# Reading Edits in an Antibody Fv Against a DUF960 Domain-Containing Protein

The target is a DUF960 domain-containing protein from Propionispira arboris, possibly one domain of it.

Target sequence: MFTNKRYITCGISSAIPEELQLALWSMIDNFRASTDIEVDYLQIFSLSNQKGKQKIIHRQEEPVYYNEIVVAFIWNPVENAKIFVVDDGEHSTMMLAEEY

Starting antibody Fv, heavy (H:) and light (L:) variable domains: VH: DVQLQESGPSLVKPSQTLSLTCSVTGDTKHIREISWIRKFPGNRLEYMGYVTYRSNTNYNPSLKSRISITRDTSKNQYYLDLNSVTTEDTATYYCANQAKGYWGQGTLVTVSA VL: DIVLTQSPATLSVTPGNSVSLSCRASQSVGKVLHWYQQKSHESPRLLIKFADELHSGIPSRFSGSGSGTDFTLSINSVETEDFGMYFCQQLYSSPWTFGGGTKLEIK

Modelled complex:
Amino acid sequence: MFTNKRYITCGISSAIPEELQLALWSMIDNFRASTDIEVDYLQIFSLSNQKGKQKIIHRQEEPVYYNEIVVAFIWNPVENAKIFVVDDGEHSTMMLAEEY
Amino acid sequence: DVQLQESGPSLVKPSQTLSLTCSVTGDTKHIREISWIRKFPGNRLEYMGYVTYRSNTNYNPSLKSRISITRDTSKNQYYLDLNSVTTEDTATYYCANQAKGYWGQGTLVTVSA
Amino acid sequence: DIVLTQSPATLSVTPGNSVSLSCRASQSVGKVLHWYQQKSHESPRLLIKFADELHSGIPSRFSGSGSGTDFTLSINSVETEDFGMYFCQQLYSSPWTFGGGTKLEIK
Repeated sequence: MFTNKRYITCGISSAIPEELQLALWSMIDNFRASTDIEVDYLQIFSLSNQKGKQKIIHRQEEPVYYNEIVVAFIWNPVENAKIFVVDDGEHSTMMLAEEY
Repeated sequence: DVQLQESGPSLVKPSQTLSLTCSVTGDTKHIREISWIRKFPGNRLEYMGYVTYRSNTNYNPSLKSRISITRDTSKNQYYLDLNSVTTEDTATYYCANQAKGYWGQGTLVTVSA
Repeated sequence: DIVLTQSPATLSVTPGNSVSLSCRASQSVGKVLHWYQQKSHESPRLLIKFADELHSGIPSRFSGSGSGTDFTLSINSVETEDFGMYFCQQLYSSPWTFGGGTKLEIK
């Protein structure tokens, strides 16, 4: 899962800074590398502002996976965004939840 | 709503294989993993393992040599096999979807000569 | 394996009072800790997901808090239906271990 070519949608390109996009991909790569939990085709990210810092919640529904981080180096946190990263067998695509 | 129901023998002799079935009914399209959990006398809960809709498994290392969790895709049924049981395997056995909080009613299995 | 230690083992309370139950992990589990209630002859009932998220259909008098190694389940104004066993479970690292439980009983 998530070893194929990686794409983003126009929604991601316009709304999500590149450094934040890279952080989300890195969180998937860390998940793939560091756990016994099966990586599923749908990865879910929730972005919020925690006291001026970027909070990122990374979830997988089944089997359960959950990780959250607060990133201090992002100066303009994205608020109230929900992002899906989907592996459809041919590509991995990052998109806004409303684009899914 | 989803319903989980364990079935199988209530009595198993030492050294035999304990075999249980979990039947999953209702709105099953969103059920992507089934876990097996057991409760020993004295209220101790033990995670045994899970199987996903892709038939990938994860087992508690303490049981890895004796446990097999499988599924039948056509029947929405999930199976637990525990080999070489002893009296210490006496417990109430549950199947569950832990992500959504669905649990079967549990089935007591006694291992006794 | 990650060991979850629940305290106290037994907690006696008069209905109407509030209580807090503790779960301590032997190493960090982040927020990947669930709380369950189990009454006699019943299956476990999921109360709290991910340390602090109230599961659908669970009364708002239940709440959870904590992260890392120290977690708390709080019950405001305990009702007679709340008596029974309470378990925590970590789902951070396999095997997904449970705590030893806290028995909540009427004083």

No laboratory measurements stand behind what follows; structures and binding outcomes alike are computed predictions. Binder residues carry H: or L: and are numbered sequentially along each chain, while target residues have no prefix.

## Design 1

Two edits meet here: K to T at position H:100 in CDR-H3, and F to W at position L:50 in CDR-L2. In the template, H:K100 forms a salt bridge with the target's E62, and L:F50 packs against R59, V64 and Y66. Is this design predicted to bind the target more tightly or more loosely than the template?

More loosely, by prediction, so the template stays as it was. H:T100 finds no steady contact, and L:W50 keeps R59 and V64 but loses Y66. Threonine has no charge to offer E62, which probably contributes, though the two edits can't be separated.

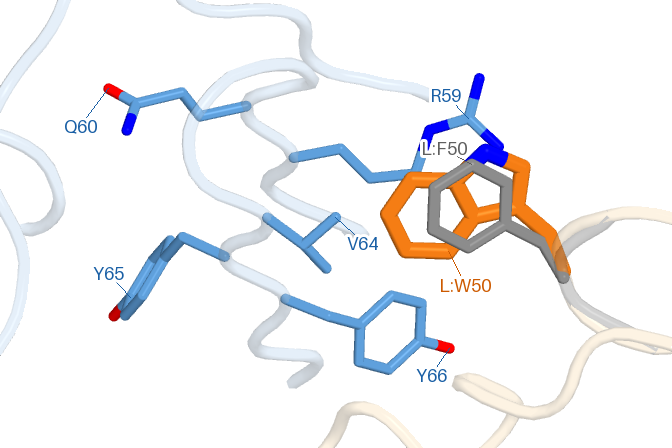
F to W at position L:50, with the old side chain in gray, the new one in orange and the target's residues, including R59, V64 and Y66, in blue. In every panel, a dashed line is a polar contact in that particular model; only those that persist from model to model count as bonds in the text.

## Design 2

Now F goes to I at position L:50 in CDR-L2, and L goes to I at position L:91 in CDR-L3. L:F50 packs on the target's R59, V64 and Y66; L:L91 rests on V64. How is this design expected to bind compared with the template?

It is expected to bind more weakly, and the template is kept. Neither isoleucine can be placed with confidence, so there are no new contacts to read. Isoleucine is greasy but not aromatic, and losing the ring at L:50 may matter.

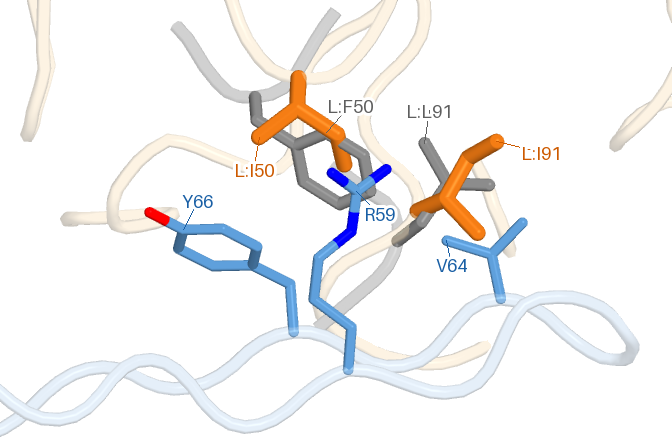
F to I at position L:50 and L to I at position L:91, shown near the target's R59, V64 and Y66.

## Design 3

The edits are I to V at position H:31 and R to N at position H:32, neighbors in CDR-H1. H:I31 only grazes the target's E62. H:R32 does far more: salt bridges to D40 and E61, packing against E62, and a hydrogen bond from its backbone to E62. Are these edits predicted to be deleterious to binding?

Yes, deleterious, and the template does not change. H:N32 still packs against E62, but its salt bridges and backbone hydrogen bond are gone, and H:V31 makes no steady contact. The likely reason is that neutral asparagine cannot pair with the acidic D40 and E61 as arginine does.

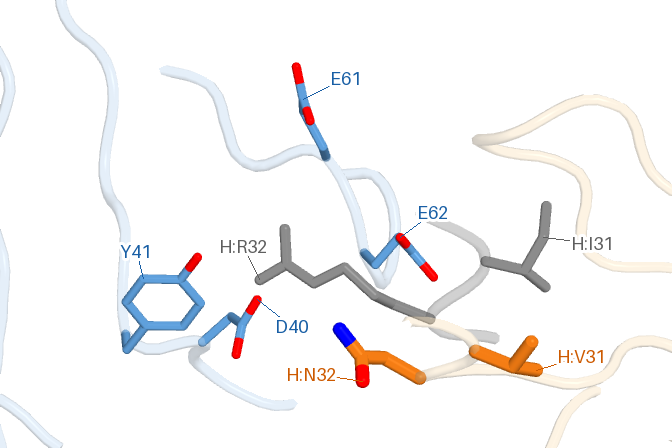
R to N at position H:32 and I to V at position H:31, shown with the target's D40, Y41, E61 and E62.

## Design 4

Here Y goes to V at position H:53 in CDR-H2, and G goes to R at position L:30 in CDR-L1. H:Y53 makes a hydrogen bond with the target's D40; L:G30 touches nothing steadily. Does this design show enhanced predicted affinity over the template?

Yes, enhanced, and it becomes the new template. H:V53 has no steady contact, so the hydrogen bond is lost, and H:R32 gives up its salt bridge with E61. In return, L:R30 packs on Y66 and E68. A positive side chain beside acidic E68 is a plausible source of the gain, though the H:53 edit came with it.

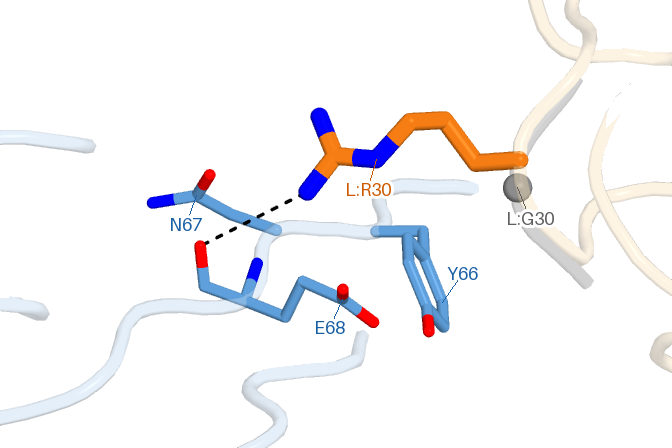
G to R at position L:30, shown with the target's Y66, N67 and E68.

## Design 5

R goes to K at position H:32 in CDR-H1, and F to L at position L:50 in CDR-L2. In the template, H:R32 has a salt bridge with the target's D40, packs on D40, Y41 and E62, and gives E62 a backbone hydrogen bond. L:F50 packs on R59, V64 and Y66. Is this design predicted to retain less affinity than the template?

Yes, far less, and the template stands. Neither new side chain has a trustworthy position. Lysine keeps the positive charge and leucine stays greasy, so charge and greasiness alone do not seem to be enough at these two positions.

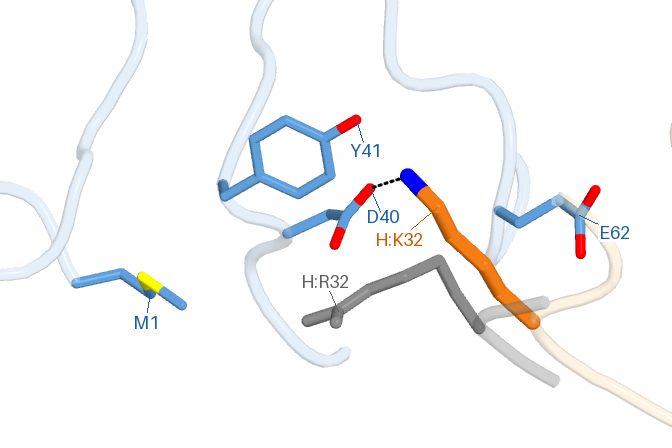
R to K at position H:32, shown with the target's M1, D40, Y41 and E62.

## Design 6

The pair is E to Y at position H:33 in CDR-H1 and F to Q at position L:50 in CDR-L2. H:E33 packs on the target's E62 despite their like charges, while L:F50 covers R59, V64 and Y66. Do these edits damage predicted binding?

They do, severely, and the template is retained. The new side chains cannot be located reliably. Polar glutamine is a poor stand-in for a greasy ring against V64 and Y66, which may be part of the trouble; the share due to H:Y33 is unknown.

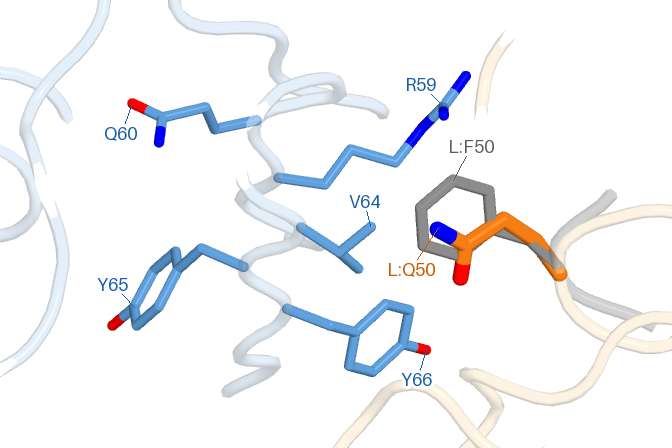
F to Q at position L:50, shown with target residues including R59, V64 and Y66.

## Design 7

Two heavy-chain positions change: Y to I at position H:50 in CDR-H2, and N to D at position H:97 in CDR-H3. H:Y50 packs on the target's P63, and H:N97 hydrogen-bonds with E62. Would this design be expected to bind more tightly or more loosely than the template?

More loosely, it is predicted, so nothing is carried forward. H:I50 loses its hold on P63, and H:D97 sits near E62 with the same negative charge. H:R32 also loses its backbone hydrogen bond to E62, and L:F50 its packing on V64. Repulsion between H:D97 and E62 is a likely contributor.

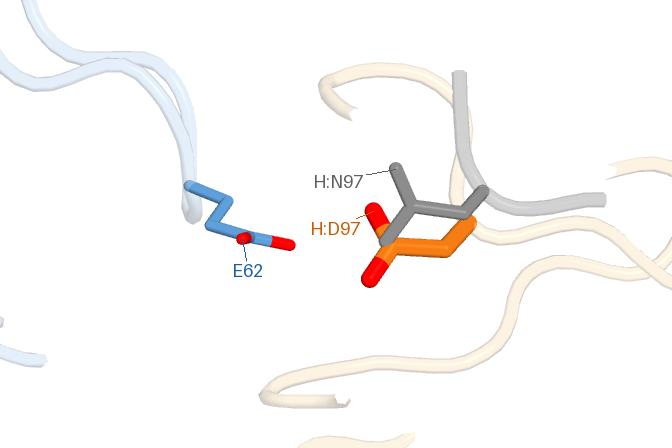
N to D at position H:97, shown with the target's E62.

## Design 8

E goes to R at position H:33 in CDR-H1, and N goes to K at position H:56 in CDR-H2. H:E33 packs on the like-charged E62 of the target; H:N56 makes a hydrogen bond with E38. How does this design compare with the template in predicted binding?

It binds much more weakly by prediction, and the template remains. Both edits bring positive charge toward acidic residues, which sounds helpful, yet neither side chain settles into a dependable position. The contacts do not explain the result.

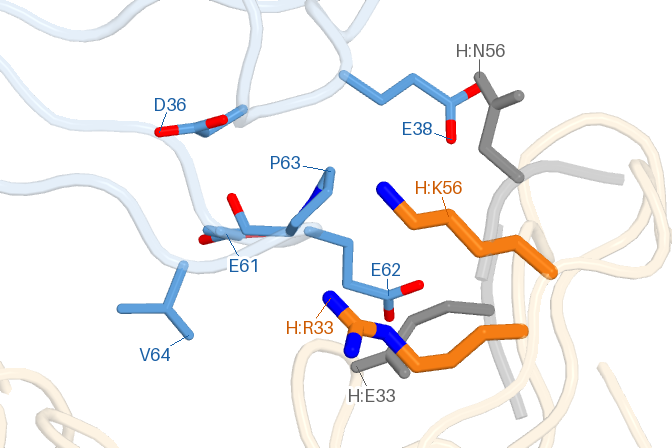
E to R at position H:33 and N to K at position H:56, shown with target residues including E38, E62 and P63.

## Design 9

The edits are E to H at position H:33 in CDR-H1 and K to H at position L:49 in the light-chain framework. H:E33 packs on the target's E62, like charge against like, and L:K49 forms a salt bridge with E61. Is the pair predicted to be deleterious?

Yes, strongly so, and the template is unchanged. Neither histidine is placed with any certainty. Histidine is usually much less charged than lysine, so a weakened partner for E61 is one possible cause.

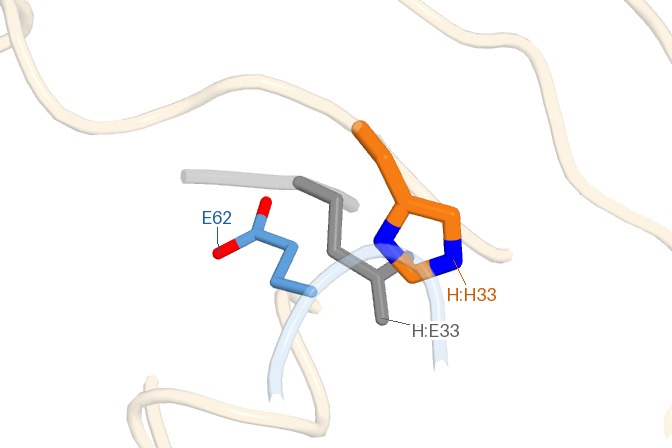
E to H at position H:33, shown with the target's E62.

## Design 10

R becomes Y at position H:54 in CDR-H2, and N becomes L at position H:97 in CDR-H3. H:R54 packs on the target's E38 and forms a salt bridge with it; H:N97 hydrogen-bonds with E62. Does this design show enhanced predicted affinity?

No, it is greatly diminished, and the template holds. The new side chains' positions are too uncertain to interpret. Still, tyrosine lacks arginine's charge and leucine cannot hydrogen-bond through its side chain, so both acidic partners probably lose something.

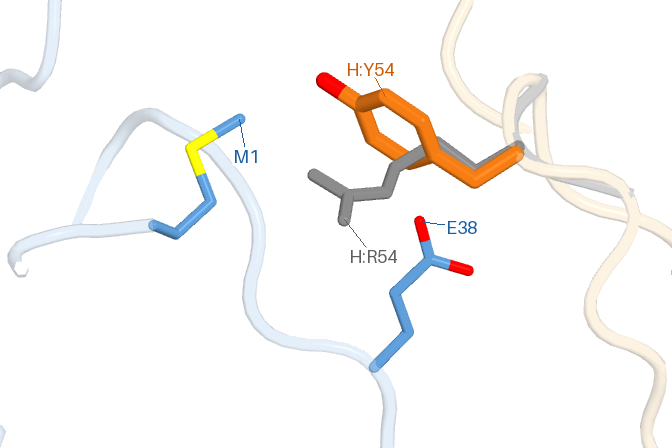
R to Y at position H:54, shown with the target's M1 and E38.

## Design 11

Here R goes to N at position H:32 in CDR-H1 and Y to W at position H:50 in CDR-H2. H:R32 pairs with the target's D40, packs on D40, Y41 and E62, and adds a backbone hydrogen bond to E62. H:Y50 packs on P63. Is less affinity expected to remain than in the template?

Yes, much less, and the template is kept. No reliable placement emerges for either residue. Asparagine's missing charge next to D40 is a reasonable suspect; the effect of the larger tryptophan cannot be isolated.

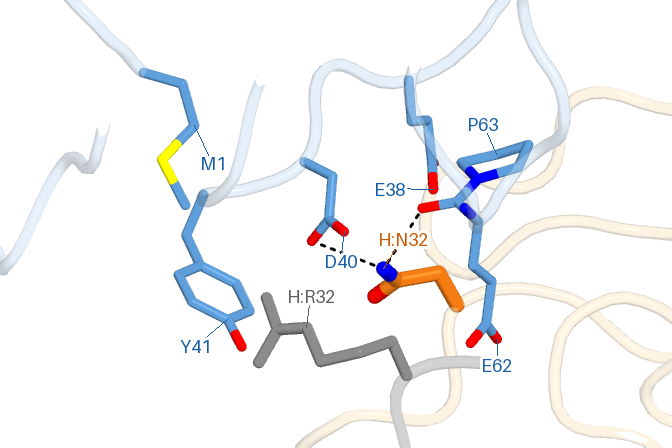
R to N at position H:32, shown with target residues including D40, Y41 and E62.

## Design 12

T goes to G at position H:52 in CDR-H2, and F to Q at position L:50 in CDR-L2. H:T52 hydrogen-bonds with the target's E38 and packs on E38 and P63, while L:F50 packs on R59, V64 and Y66. Do these edits harm predicted binding?

They do, by a wide margin, leaving the template in place. The altered residues have no well-defined placement. Glycine has no side chain with which to replace threonine's contacts, and glutamine again swaps a greasy ring for a polar group; either loss could contribute.

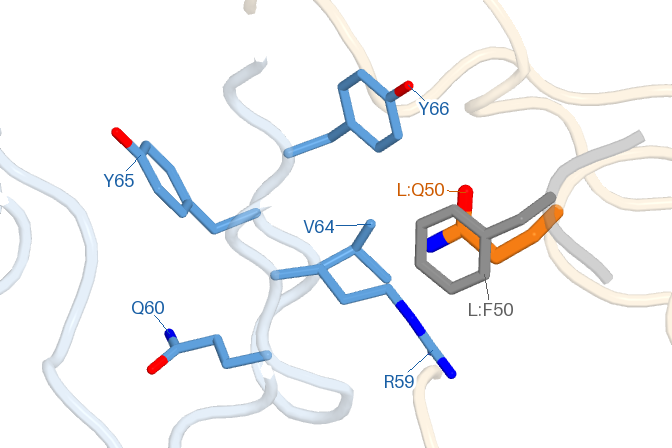
F to Q at position L:50, shown with target residues including R59, V64 and Y66.

## Design 13

I changes to Y at position H:31 in CDR-H1, and Y to I at position H:50 in CDR-H2. H:I31 merely skims the target's E62; H:Y50 packs on P63. Is binding predicted to be tighter or looser than the template's?

Much looser, so the template carries on. Both new side chains are poorly resolved in the prediction. Losing the aromatic ring facing P63 may be costly, but the bulkier H:Y31 could also be at fault.

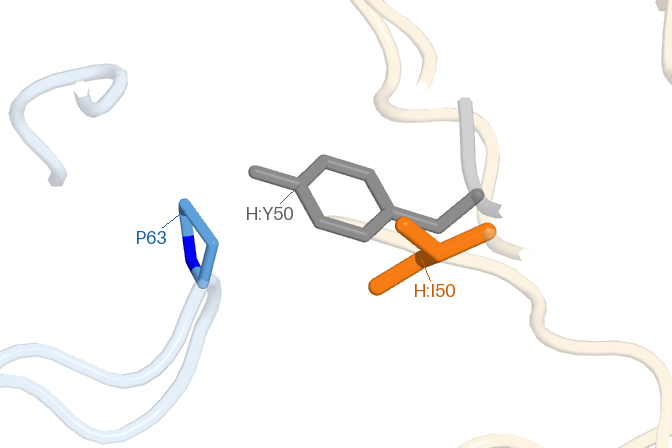
Y to I at position H:50, shown with the target's P63.

## Design 14

Two light-chain edits come together: K to L at position L:31 in CDR-L1, and W to Y at position L:96 in CDR-L3. L:K31 packs on the target's Y66, and L:W96 has only a faint contact with V64. How is this design predicted to bind relative to the template?

It is predicted to bind more tightly, and it becomes the new template. L:L31 still packs on Y66, L:Y96 now packs properly on V64, and H:E33 gains packing on P63. Greasy leucine suits the aromatic face of Y66, a likely help, though the credit cannot be divided.

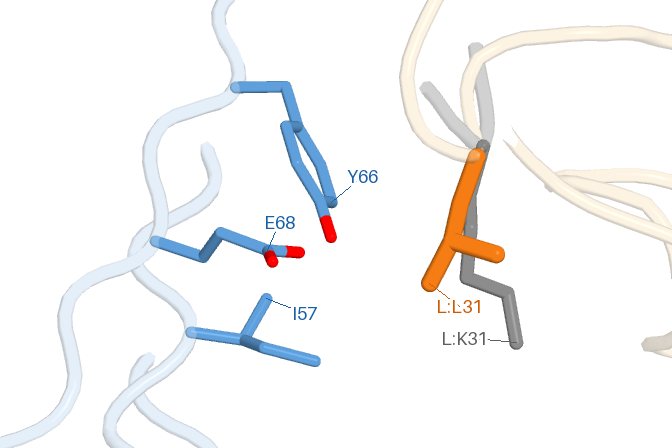
K to L at position L:31, shown with the target's I57, Y66 and E68.

## Design 15

L goes to E at position L:31 in CDR-L1, and H to F at position L:55 in CDR-L2. L:L31 packs on the target's Y66, whereas L:H55 has no steady contact. Are these edits expected to be deleterious?

No, they are predicted to be roughly neutral, and the template stays. L:E31 keeps Y66 and adds a salt bridge with R59; L:F55 still touches nothing steadily, and L:F50 loses Y66. The new charge pairing may simply offset that lost packing.

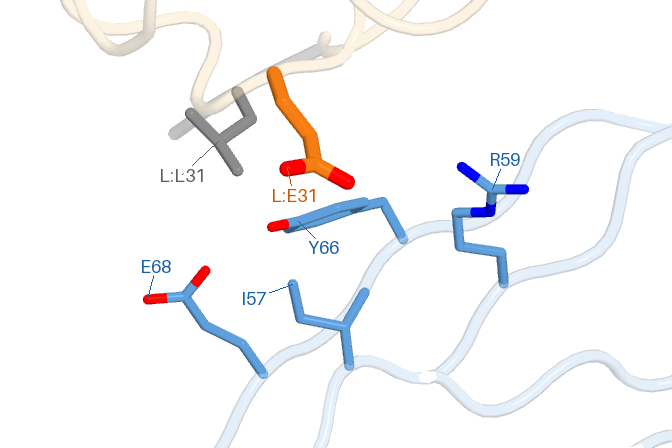
L to E at position L:31, shown with the target's I57, R59, Y66 and E68.

## Design 16

E goes to M at position H:33 in CDR-H1, and H goes to F at position L:55 in CDR-L2. H:E33 packs on the target's E62 and P63 and gives E62 a backbone hydrogen bond; L:H55 makes no steady contact. Is predicted affinity enhanced over the template?

Yes, enhanced, and this design is the new template. H:M33 still packs on E62 and P63, although the backbone hydrogen bond disappears and L:F50 loses Y66. L:F55 remains without steady contact. Methionine is both uncharged beside E62 and greasy beside P63, a combination that probably helps.

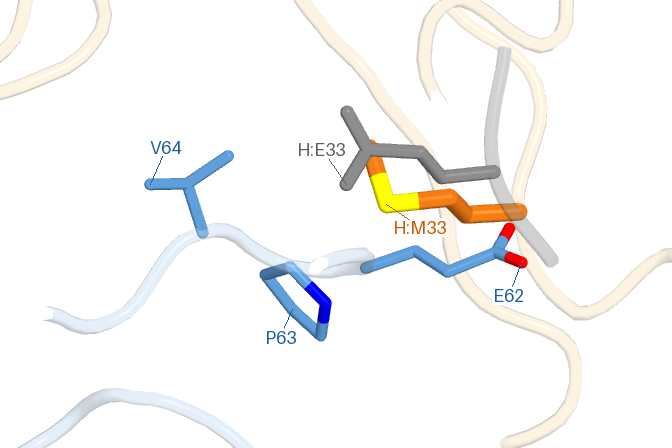
E to M at position H:33, shown with the target's E62, P63 and V64.

## Design 17

The edits are R to E at position H:32 in CDR-H1 and Y to L at position H:50 in CDR-H2. H:R32 now has a salt bridge with the target's D40 and packs on Y41; H:Y50 packs on P63. Is this design predicted to hold less affinity than the template?

Yes, far less, and the template survives. H:E32 packs on Y41 and E62 and makes a backbone hydrogen bond to E62, while H:L50 has no steady contact. L:E53 picks up a salt bridge with K82. Even so, a negative charge at H:32 cannot pair with D40 and probably repels this acidic patch.

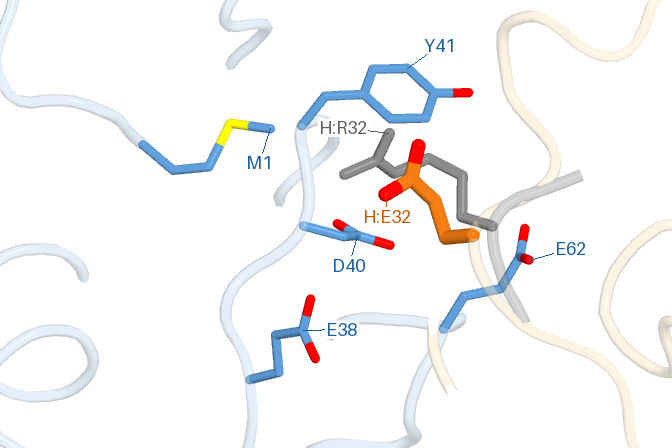
R to E at position H:32, shown with target residues including D40, Y41 and E62.

## Design 18

M goes to E at position H:33 in CDR-H1, and K to H at position H:100 in CDR-H3. H:M33 packs on the target's E62 and P63, and H:K100 forms a salt bridge with E62. Do these edits damage predicted binding?

They do; binding is predicted to suffer, and the template is unchanged. H:E33 keeps P63 but not E62, and H:H100 has a hydrogen bond with E62 in place of the salt bridge. Returning a negative charge near E62 while weakening its positive partner likely explains at least part of the loss.

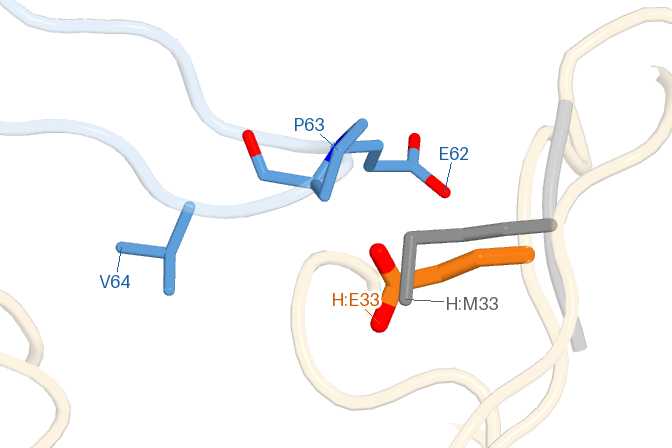
M to E at position H:33, shown with the target's E62, P63 and V64.

## The final design

The best design overall is the one from Design 16. It differs from the start by Y to V at H:53, E to M at H:33, G to R at L:30, K to L at L:31, W to Y at L:96 and H to F at L:55. It is predicted to bind far better than the start, with moderate confidence in its modelled interface.

Final antibody Fv: VH: DVQLQESGPSLVKPSQTLSLTCSVTGDTKHIRMISWIRKFPGNRLEYMGYVTVRSNTNYNPSLKSRISITRDTSKNQYYLDLNSVTTEDTATYYCANQAKGYWGQGTLVTVSA VL: DIVLTQSPATLSVTPGNSVSLSCRASQSVRLVLHWYQQKSHESPRLLIKFADELFSGIPSRFSGSGSGTDFTLSINSVETEDFGMYFCQQLYSSPYTFGGGTKLEIK

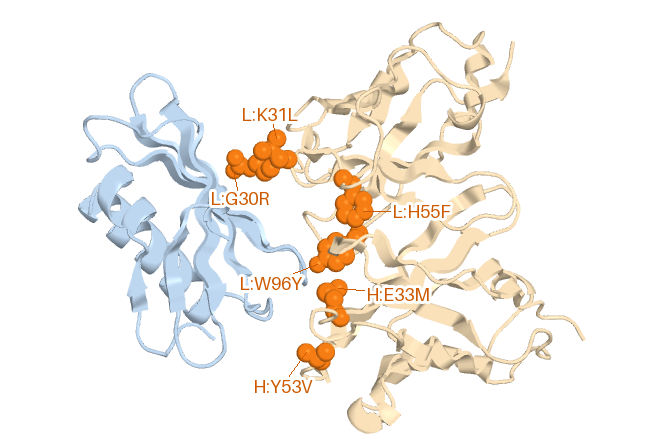
The whole final complex, with the target in pale blue, the binder in pale orange, and the side chains that differ from the start as orange spheres.

## What this target wants from a binder

The heavy chain faces an acidic stretch, and the predictions favor positive or hydrogen-bonding side chains there. Arginine at H:32 pairs with D40, and asparagine, lysine and glutamate all fared worse in its place. Lysine at H:100 suits E62 better than threonine or histidine did. Arginine at H:54, with threonine at H:52 and asparagine at H:56, serves E38, while asparagine at H:97 serves E62. Every one of these replacements was tested alongside another edit, so the cost of each alone remains uncertain.

Between these charges lies P63, where the predictions favor tyrosine at H:50 over isoleucine, leucine or tryptophan. At H:33 they favor methionine. Losing glutamate's negative charge is not enough by itself, since the designs with tyrosine, arginine or histidine there all did much worse, again in company.

The light chain covers R59, V64 and Y66. Phenylalanine at L:50 is favored over tryptophan, isoleucine, leucine and glutamine, while leucine at L:31 lies well against Y66, with glutamate about as good in its one paired test. Arginine at L:30 reaches acidic E68, and lysine at L:49 pairs with E61.

What to avoid, on these predictions, is negative charge near D40 and E62, and the loss of the aromatic rings at H:50 and L:50. Nor does adding positive charge near the acidic residues always help, as the design with arginine at H:33 and lysine at H:56 shows.